# A nanobody against a DUF302 domain-containing protein

The surface this nanobody covers, on a DUF302 domain-containing protein from Cytophagales, is built from two stretches of chain. One runs from a strand through a threonine, leucine and proline loop to an aspartate on a helix. The other is a short loop and its flanking strands, rich in glutamate.

The target sequence: MPYYSRKLTLPFQDVLEKVTKNLQQQGFGTITIIDVKDTFKQKLSIDFRNYKILSACNPQFAYKAISLESHLGIMMQCNVVVQEHENGEVEVTAVNPLESLDKGIRTTLLNDLALEVDNRLRTALDNLHRLKPEPHTEALPV

The starting nanobody: QVQLVESGGGLVQAEGSLRLSCLVSGDDFDESVLGWYRQAPGKQREFVARIYVNDKTKYADSVRGRFTISKDNSKKTLYLQMGSLQPEDTAVYYCRLTSDGDYWGQGTQVTVSS

The predicted pose of the binder on its target:
Amino acid sequence: MPYYSRKLTLPFQDVLEKVTKNLQQQGFGTITIIDVKDTFKQKLSIDFRNYKILSACNPQFAYKAISLESHLGIMMQCNVVVQEHENGEVEVTAVNPLESLDKGIRTTLLNDLALEVDNRLRTALDNLHRLKPEPHTEALPV
Amino acid sequence: QVQLVESGGGLVQAEGSLRLSCLVSGDDFDESVLGWYRQAPGKQREFVARIYVNDKTKYADSVRGRFTISKDNSKKTLYLQMGSLQPEDTAVYYCRLTSDGDYWGQGTQVTVSS
Repeated sequence: MPYYSRKLTLPFQDVLEKVTKNLQQQGFGTITIIDVKDTFKQKLSIDFRNYKILSACNPQFAYKAISLESHLGIMMQCNVVVQEHENGEVEVTAVNPLESLDKGIRTTLLNDLALEVDNRLRTALDNLHRLKPEPHTEALPV
Repeated sequence: QVQLVESGGGLVQAEGSLRLSCLVSGDDFDESVLGWYRQAPGKQREFVARIYVNDKTKYADSVRGRFTISKDNSKKTLYLQMGSLQPEDTAVYYCRLTSDGDYWGQGTQVTVSS
């Protein structure tokens, strides 16, 4: 599955706040957060690194997709991971689930929607560099 | 190529103080997260302190309030001011620079006598 990733040299909480704001500015107005560190502590009694999953949804895009195909609600949440690595780097990783759709069932409208979601996710992550210039290149061809 | 050289280690009495330095040569000091780690005999290397590009800091619980991390961008030098030293602080101390690469110094020995 193709994904988009950025690594930053800023504190975890600062990156989390900026990612959340950038996603909102790009139209992902519904964001649910899962705190994996707290979950592992509470459920497994395991100490874990800072790791949060943001489930980001654009409601207008969700309405259009579900109206075209009623089951596509399963594909309308973009997961964005923010994690602090042991070395202090903070990594932000995003995936557009619409890119996984079987090309045989993708309509022109679903293709246009997938491209727009992808552009907005990439813009949200690309704008993280405005906190501090970051010589970061990621290329993960899939 | 980035190289890191620690200095300032040595033997010190309990409750004493010591300042470690880490001189960084090469690129990226200003754009990196910098940190100190330590390894006591027979133990795993552990995190001590970290300073981010925006000068915010993080400390291990065992050293909070006693150690202070700082940096001087003009000298490309990372510091660790260690106060109220205890025998449990005895270890080899390593500096670390992380950006696109992940670099370690060779370490400097700190020994705290009781």

All structures here are predictions, and each mutation's effect is inferred from the modelled interface rather than measured. Numbering is sequential along each chain and follows no antibody scheme. Every mutation is in the binder, and each step is made on and judged against the best design so far, the incumbent.

1. What does Y52F do, given that Tyr52 in the binder's CDR2 rests on the target's Leu10 and Pro11 and hydrogen-bonds to its Glu84? It is predicted to be strongly deleterious, and the starting design stays. The variant has no reliable placement on the target. Phenylalanine keeps the ring but lacks the hydroxyl, so the bond to Glu84 may matter, at least in this sequence.

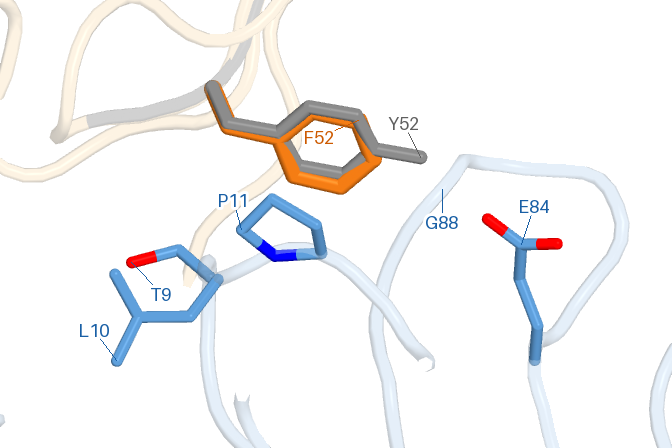
Y52F laid onto the earlier pose near target Leu10, Pro11 and Glu84, with the old side chain gray, the new one orange and target residues blue. Dashes in these pictures mark polar contacts in a single prediction; the text goes by what most predictions agree on, which may be fewer bonds.

2. How do S32F, N54V and K58G fare together? Binder Ser32 only grazes target Thr9, Asn54 lies against target Leu10 and Pro11 while hydrogen-bonding to Asp14, and Lys58 forms a salt bridge with target Glu84. The trio is expected to hurt badly and is dropped. No convincing complex emerges. Removing partners for the target's acidic residues is a plausible cause, but no single mutation can be blamed.

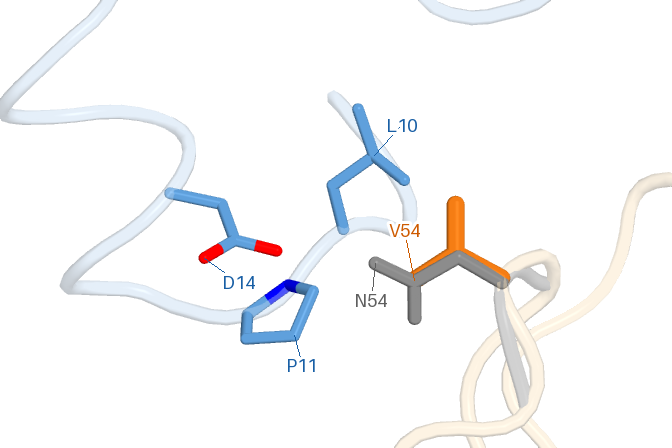
N54V superimposed on the earlier pose, beside target Leu10, Pro11 and Asp14.

3. Arg96 in the binder's CDR3 makes a salt bridge with target Glu86 and leans on Asn87, so what follows from R96L? The change is predicted to be highly deleterious, leaving the incumbent in place. The binder's position becomes uncertain, probably because leucine offers bulk but no charge to pair with the glutamate.

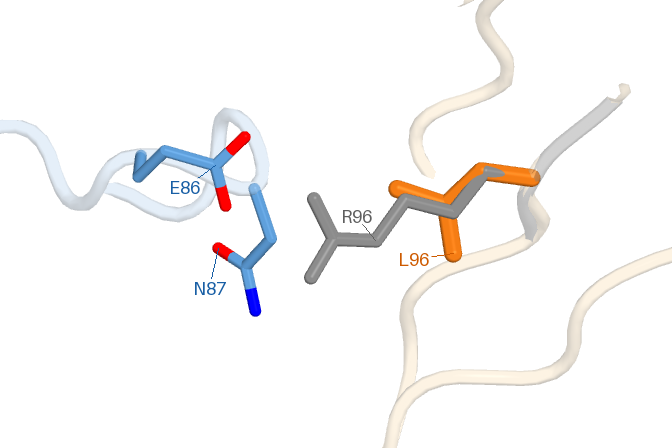
R96L laid onto the earlier pose, with target Glu86 and Asn87.

4. What about V33S, where the CDR1 valine sits against the target's Thr9 and Gly88? This is expected to hurt a great deal and is not kept. With no dependable pose there are no new contacts to read, but a small, polar serine presumably cannot supply the packing that valine's methyl groups provide.

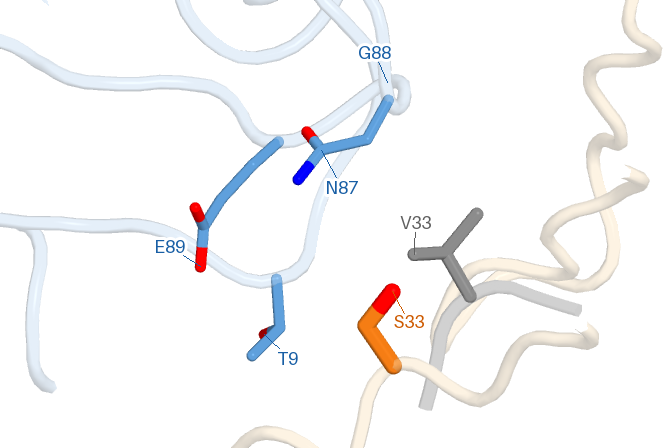
V33S beside target Thr9, Asn87, Gly88 and Glu89.

5. What happens when Y52L, K58R and S99W arrive at once? Binder Tyr52 covers target Leu10 and Pro11 and, like Lys58, engages target Glu84, while binder Ser99 just brushes target Glu89. The combination is predicted to be severely deleterious, and the incumbent stands. The variant settles into no clear arrangement. The lost ring, the reshaped cation or the bulky tryptophan could each contribute.

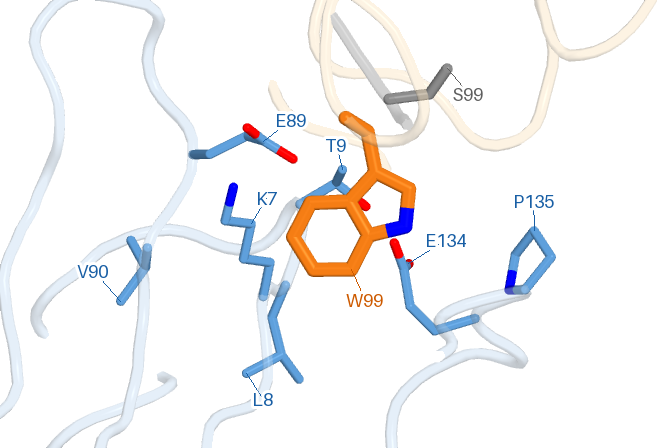
S99W overlaid on the earlier pose, near target Leu8, Thr9, Glu89 and Val90.

6. What does one extra carbon do in V33I, at the binder valine that touches target Thr9 and Gly88? It is expected to help, and this variant becomes the incumbent. Ile33 keeps those contacts and also reaches target Glu89, although the backbone hydrogen bond from binder Glu31 to target Thr9 disappears. The longer branched side chain probably fills the space between the two stretches of target more fully.

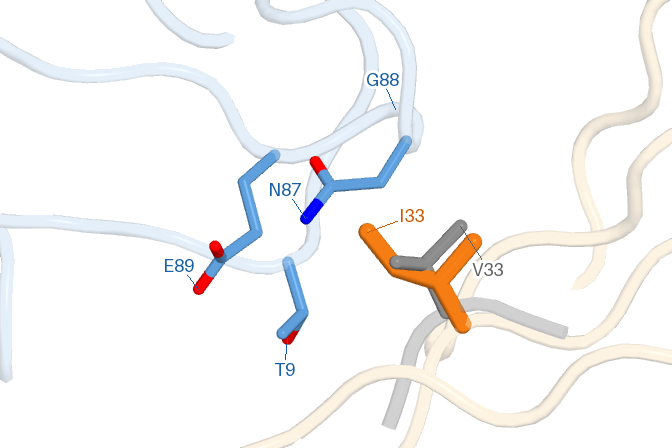
V33I among target Thr9, Asn87, Gly88 and Glu89.

7. How does CDR2 respond to R50N, Y52V and K56Y? Binder Arg50 hydrogen-bonds to the backbone of target Glu86 and lies on Gly88. Tyr52 meets target Leu10, Pro11 and Glu84, and Lys56 touches target Pro11 and forms a salt bridge with Asp14. The set is expected to hurt severely, so it is discarded. No trustworthy pose remains, perhaps because two positive charges and the ring at position 52 leave an acidic interface together.

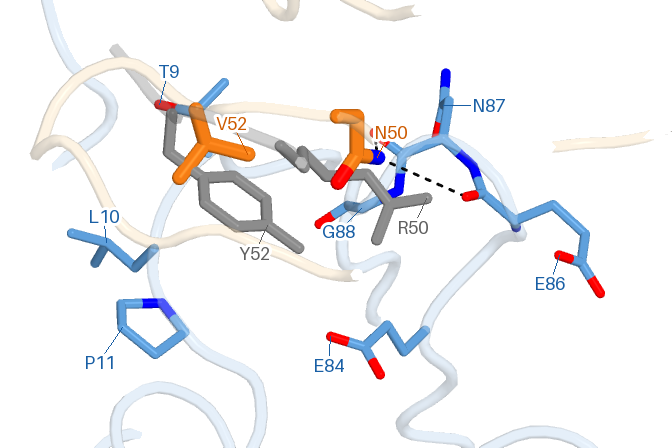
Y52V and R50N, with target Leu10, Pro11, Glu84, Glu86 and Gly88.

8. Binder Val53 holds target Thr9 through a hydrogen bond between their backbones, so what difference does V53S make? The mutation is predicted to be beneficial and joins V33I in the incumbent. Ser53 retains the backbone pairing, nestles against Thr9 and adds hydrogen bonds to its backbone and side chain. Binder Glu31 also regains its bond to Thr9. A small side chain bearing a hydroxyl seems to suit this spot, using polar groups that valine's side chain cannot.

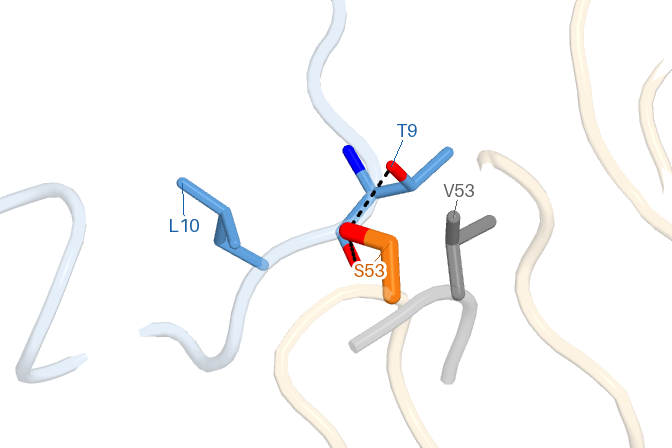
V53S next to target Thr9 and Leu10.

9. And if S53R replaces that serine, with its packing and hydrogen bonds to target Thr9? This is expected to hurt, and serine stays. Arg53 preserves the bond between backbones and lies along target Thr9 and Leu10, but the additional hydrogen bonds vanish. The broader packing apparently does not repay their loss.

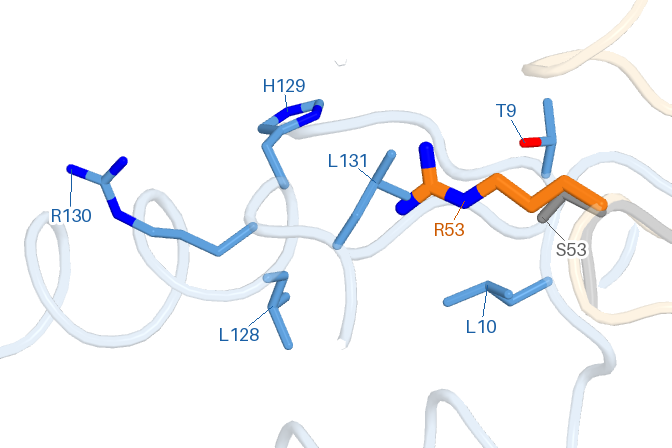
S53R with target Thr9, Leu10 and the stretch from Leu128 to Leu131.

10. What comes of R50V, Y52K and S53G? In the incumbent, Arg50 contacts target Glu86 and Gly88, Tyr52 spans target Leu10, Pro11 and Glu84, and Ser53 bonds to target Thr9. Together the mutations are predicted to be strongly deleterious, and none is carried forward. The binder cannot be placed with confidence. All three side chains lose their original chemistry, and glycine may also loosen the loop, but these effects cannot be separated.

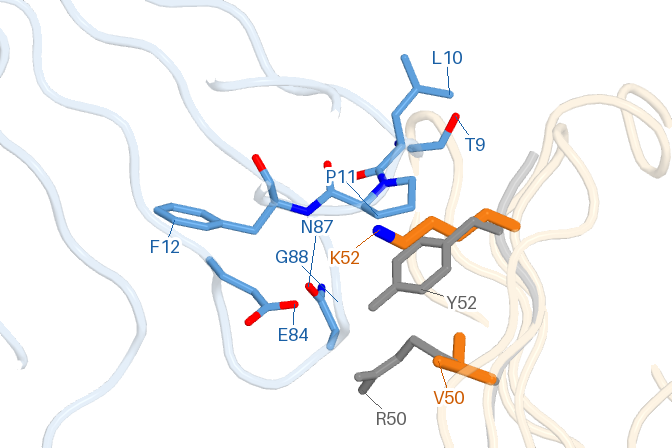
Y52K and R50V laid onto the earlier pose, near target Leu10, Pro11, Glu84 and Gly88.

11. What do R50Q, Y52W and S53H do to those same binder residues, which bond to the target's Glu86 backbone, Glu84 and Thr9 respectively? They are expected to hurt greatly, and the incumbent holds. Gln50 merely skims target Asn87 and Gly88. Trp52 still covers target Leu10 and Pro11 but bonds to the Gly88 backbone instead of Glu84. His53 bonds to target Thr9 and touches Leu10, without the pairing between backbones. Losing the backbone anchors at Glu86 and Thr9 may outweigh the new contacts.

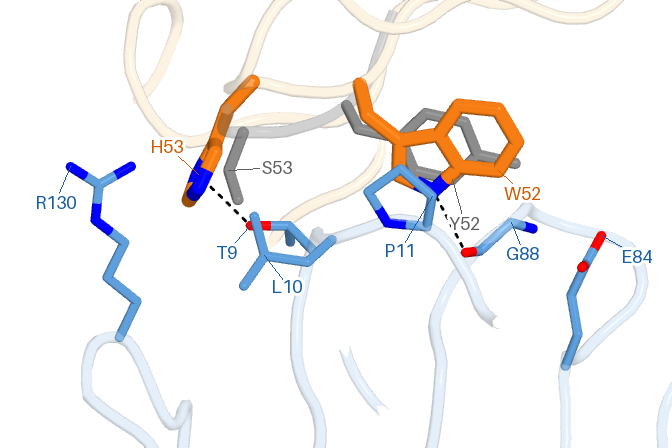
Y52W and S53H beside target Thr9, Leu10, Pro11, Glu84 and Gly88.

12. Where do Y52F, T98V and D100R lead? Binder Tyr52 lies on target Leu10 and Pro11 and bonds to Glu84, Thr98 rests against target Asn87 and Glu89, and Asp100 has no lasting contact with the target. The set is predicted to be beneficial, and all three enter the incumbent. Phe52 keeps the packing without the hydrogen bond, Val98 has the same neighbours as threonine, and Arg100 finds no steady partner. Elsewhere, binder Asp102 gains a hydrogen bond to target Asn87. Since Y52F alone is expected to hurt badly in the starting design, its effect appears to depend on the surrounding sequence. A less polar residue at 98 or a more positive charge near an acidic surface might contribute, but neither is tested alone.

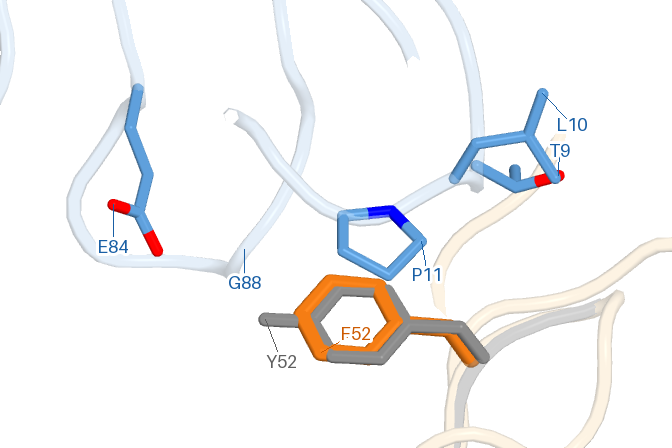
Y52F with target Thr9, Leu10, Pro11, Glu84 and Gly88.

13. With CDR3 thus altered, what is the effect of R96T on the arginine that pairs with target Glu86 and touches Asn87? It is predicted to be highly deleterious, so Arg96 remains. As with leucine, no credible complex appears. That both a nonpolar and a small polar replacement behave this way suggests that arginine's charge and reach are what count.

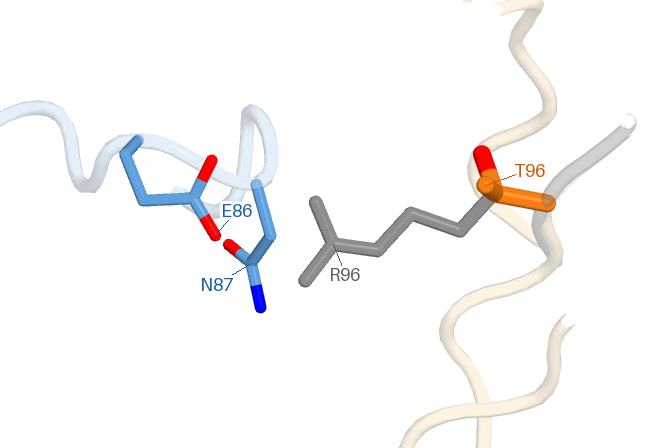
R96T superimposed on the earlier pose, with target Glu86 and Asn87.

14. Binder Val98 sits against target Asn87 and Glu89, so what does a ring bring in V98F? The mutation is expected to hurt substantially, and valine is retained. Phe98 touches the same residues, but binder Asp102 loses its hydrogen bond to target Asn87. The ring may crowd this corner, though the contacts alone hardly explain so large an effect.

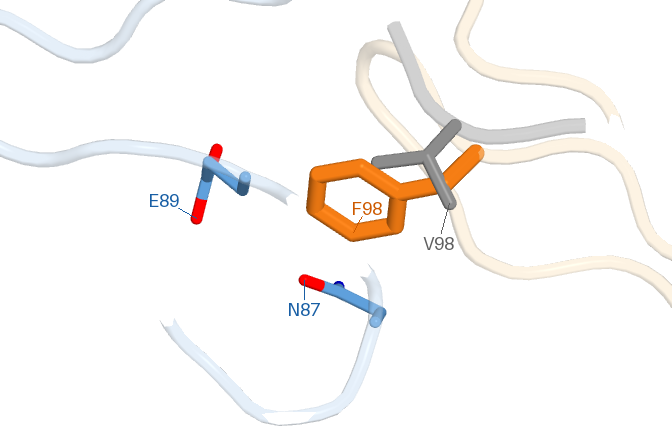
V98F against target Asn87 and Glu89.

15. How does I33N compare with the isoleucine that contacts target Thr9, Gly88 and Glu89? It is predicted to be severely deleterious, and the incumbent is unchanged. Asn33 keeps only a glancing contact with Thr9. Taken with serine, valine and isoleucine at this position, that points to a need for nonpolar bulk.

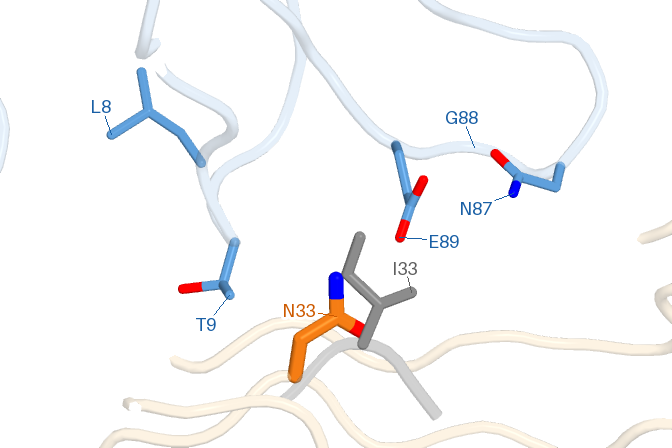
I33N near target Thr9, Asn87, Gly88 and Glu89.

The best design overall is the incumbent from step 12, carrying V33I, Y52F, V53S, T98V and D100R. Together these are predicted to be strongly beneficial relative to the start, and the interface is modelled with confidence.

Its sequence: QVQLVESGGGLVQAEGSLRLSCLVSGDDFDESILGWYRQAPGKQREFVARIFSNDKTKYADSVRGRFTISKDNSKKTLYLQMGSLQPEDTAVYYCRLVSRGDYWGQGTQVTVSS

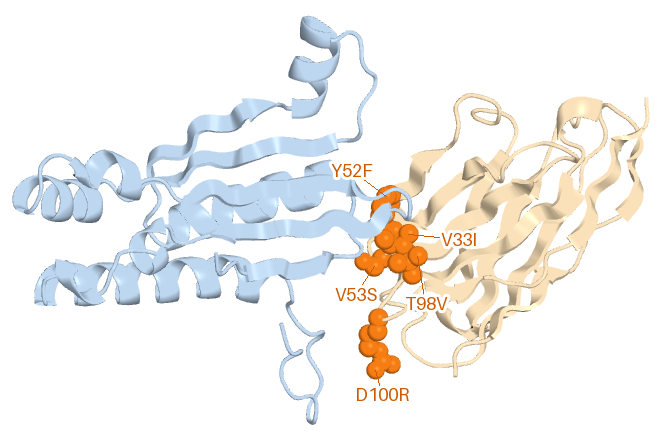
The whole final complex, with the target pale blue, the binder pale orange and the side chains that differ from the start as orange spheres.

What, then, does this target want from a binder? Around its Thr9, the predictions favor a branched nonpolar side chain at binder position 33, with isoleucine the best of those tried, and a small hydrogen-bonding serine at 53 that preserves the backbone pairing. Over its Leu10 and Pro11, they favor a six-membered aromatic ring at 52, whose hydroxyl is dispensable in the final sequence but apparently not in the starting one. Beside its Asn87 and Glu89, they favor a compact residue such as valine at 98, with binder Asp102 free to reach Asn87.

For the target's acidic residues, the favored design supplies positive partners. The clearest case is binder Arg96 with target Glu86. It also keeps Arg50 on the target's Glu86 backbone, Lys58 at target Glu84, and Lys56 with the polar Asn54 at target Asp14, though these are only ever mutated in combinations. The predictions argue against polar residues at 33, arginine at 53, a bulky ring at 98, uncharged replacements at 96, and replacing several of CDR2's contact residues at once.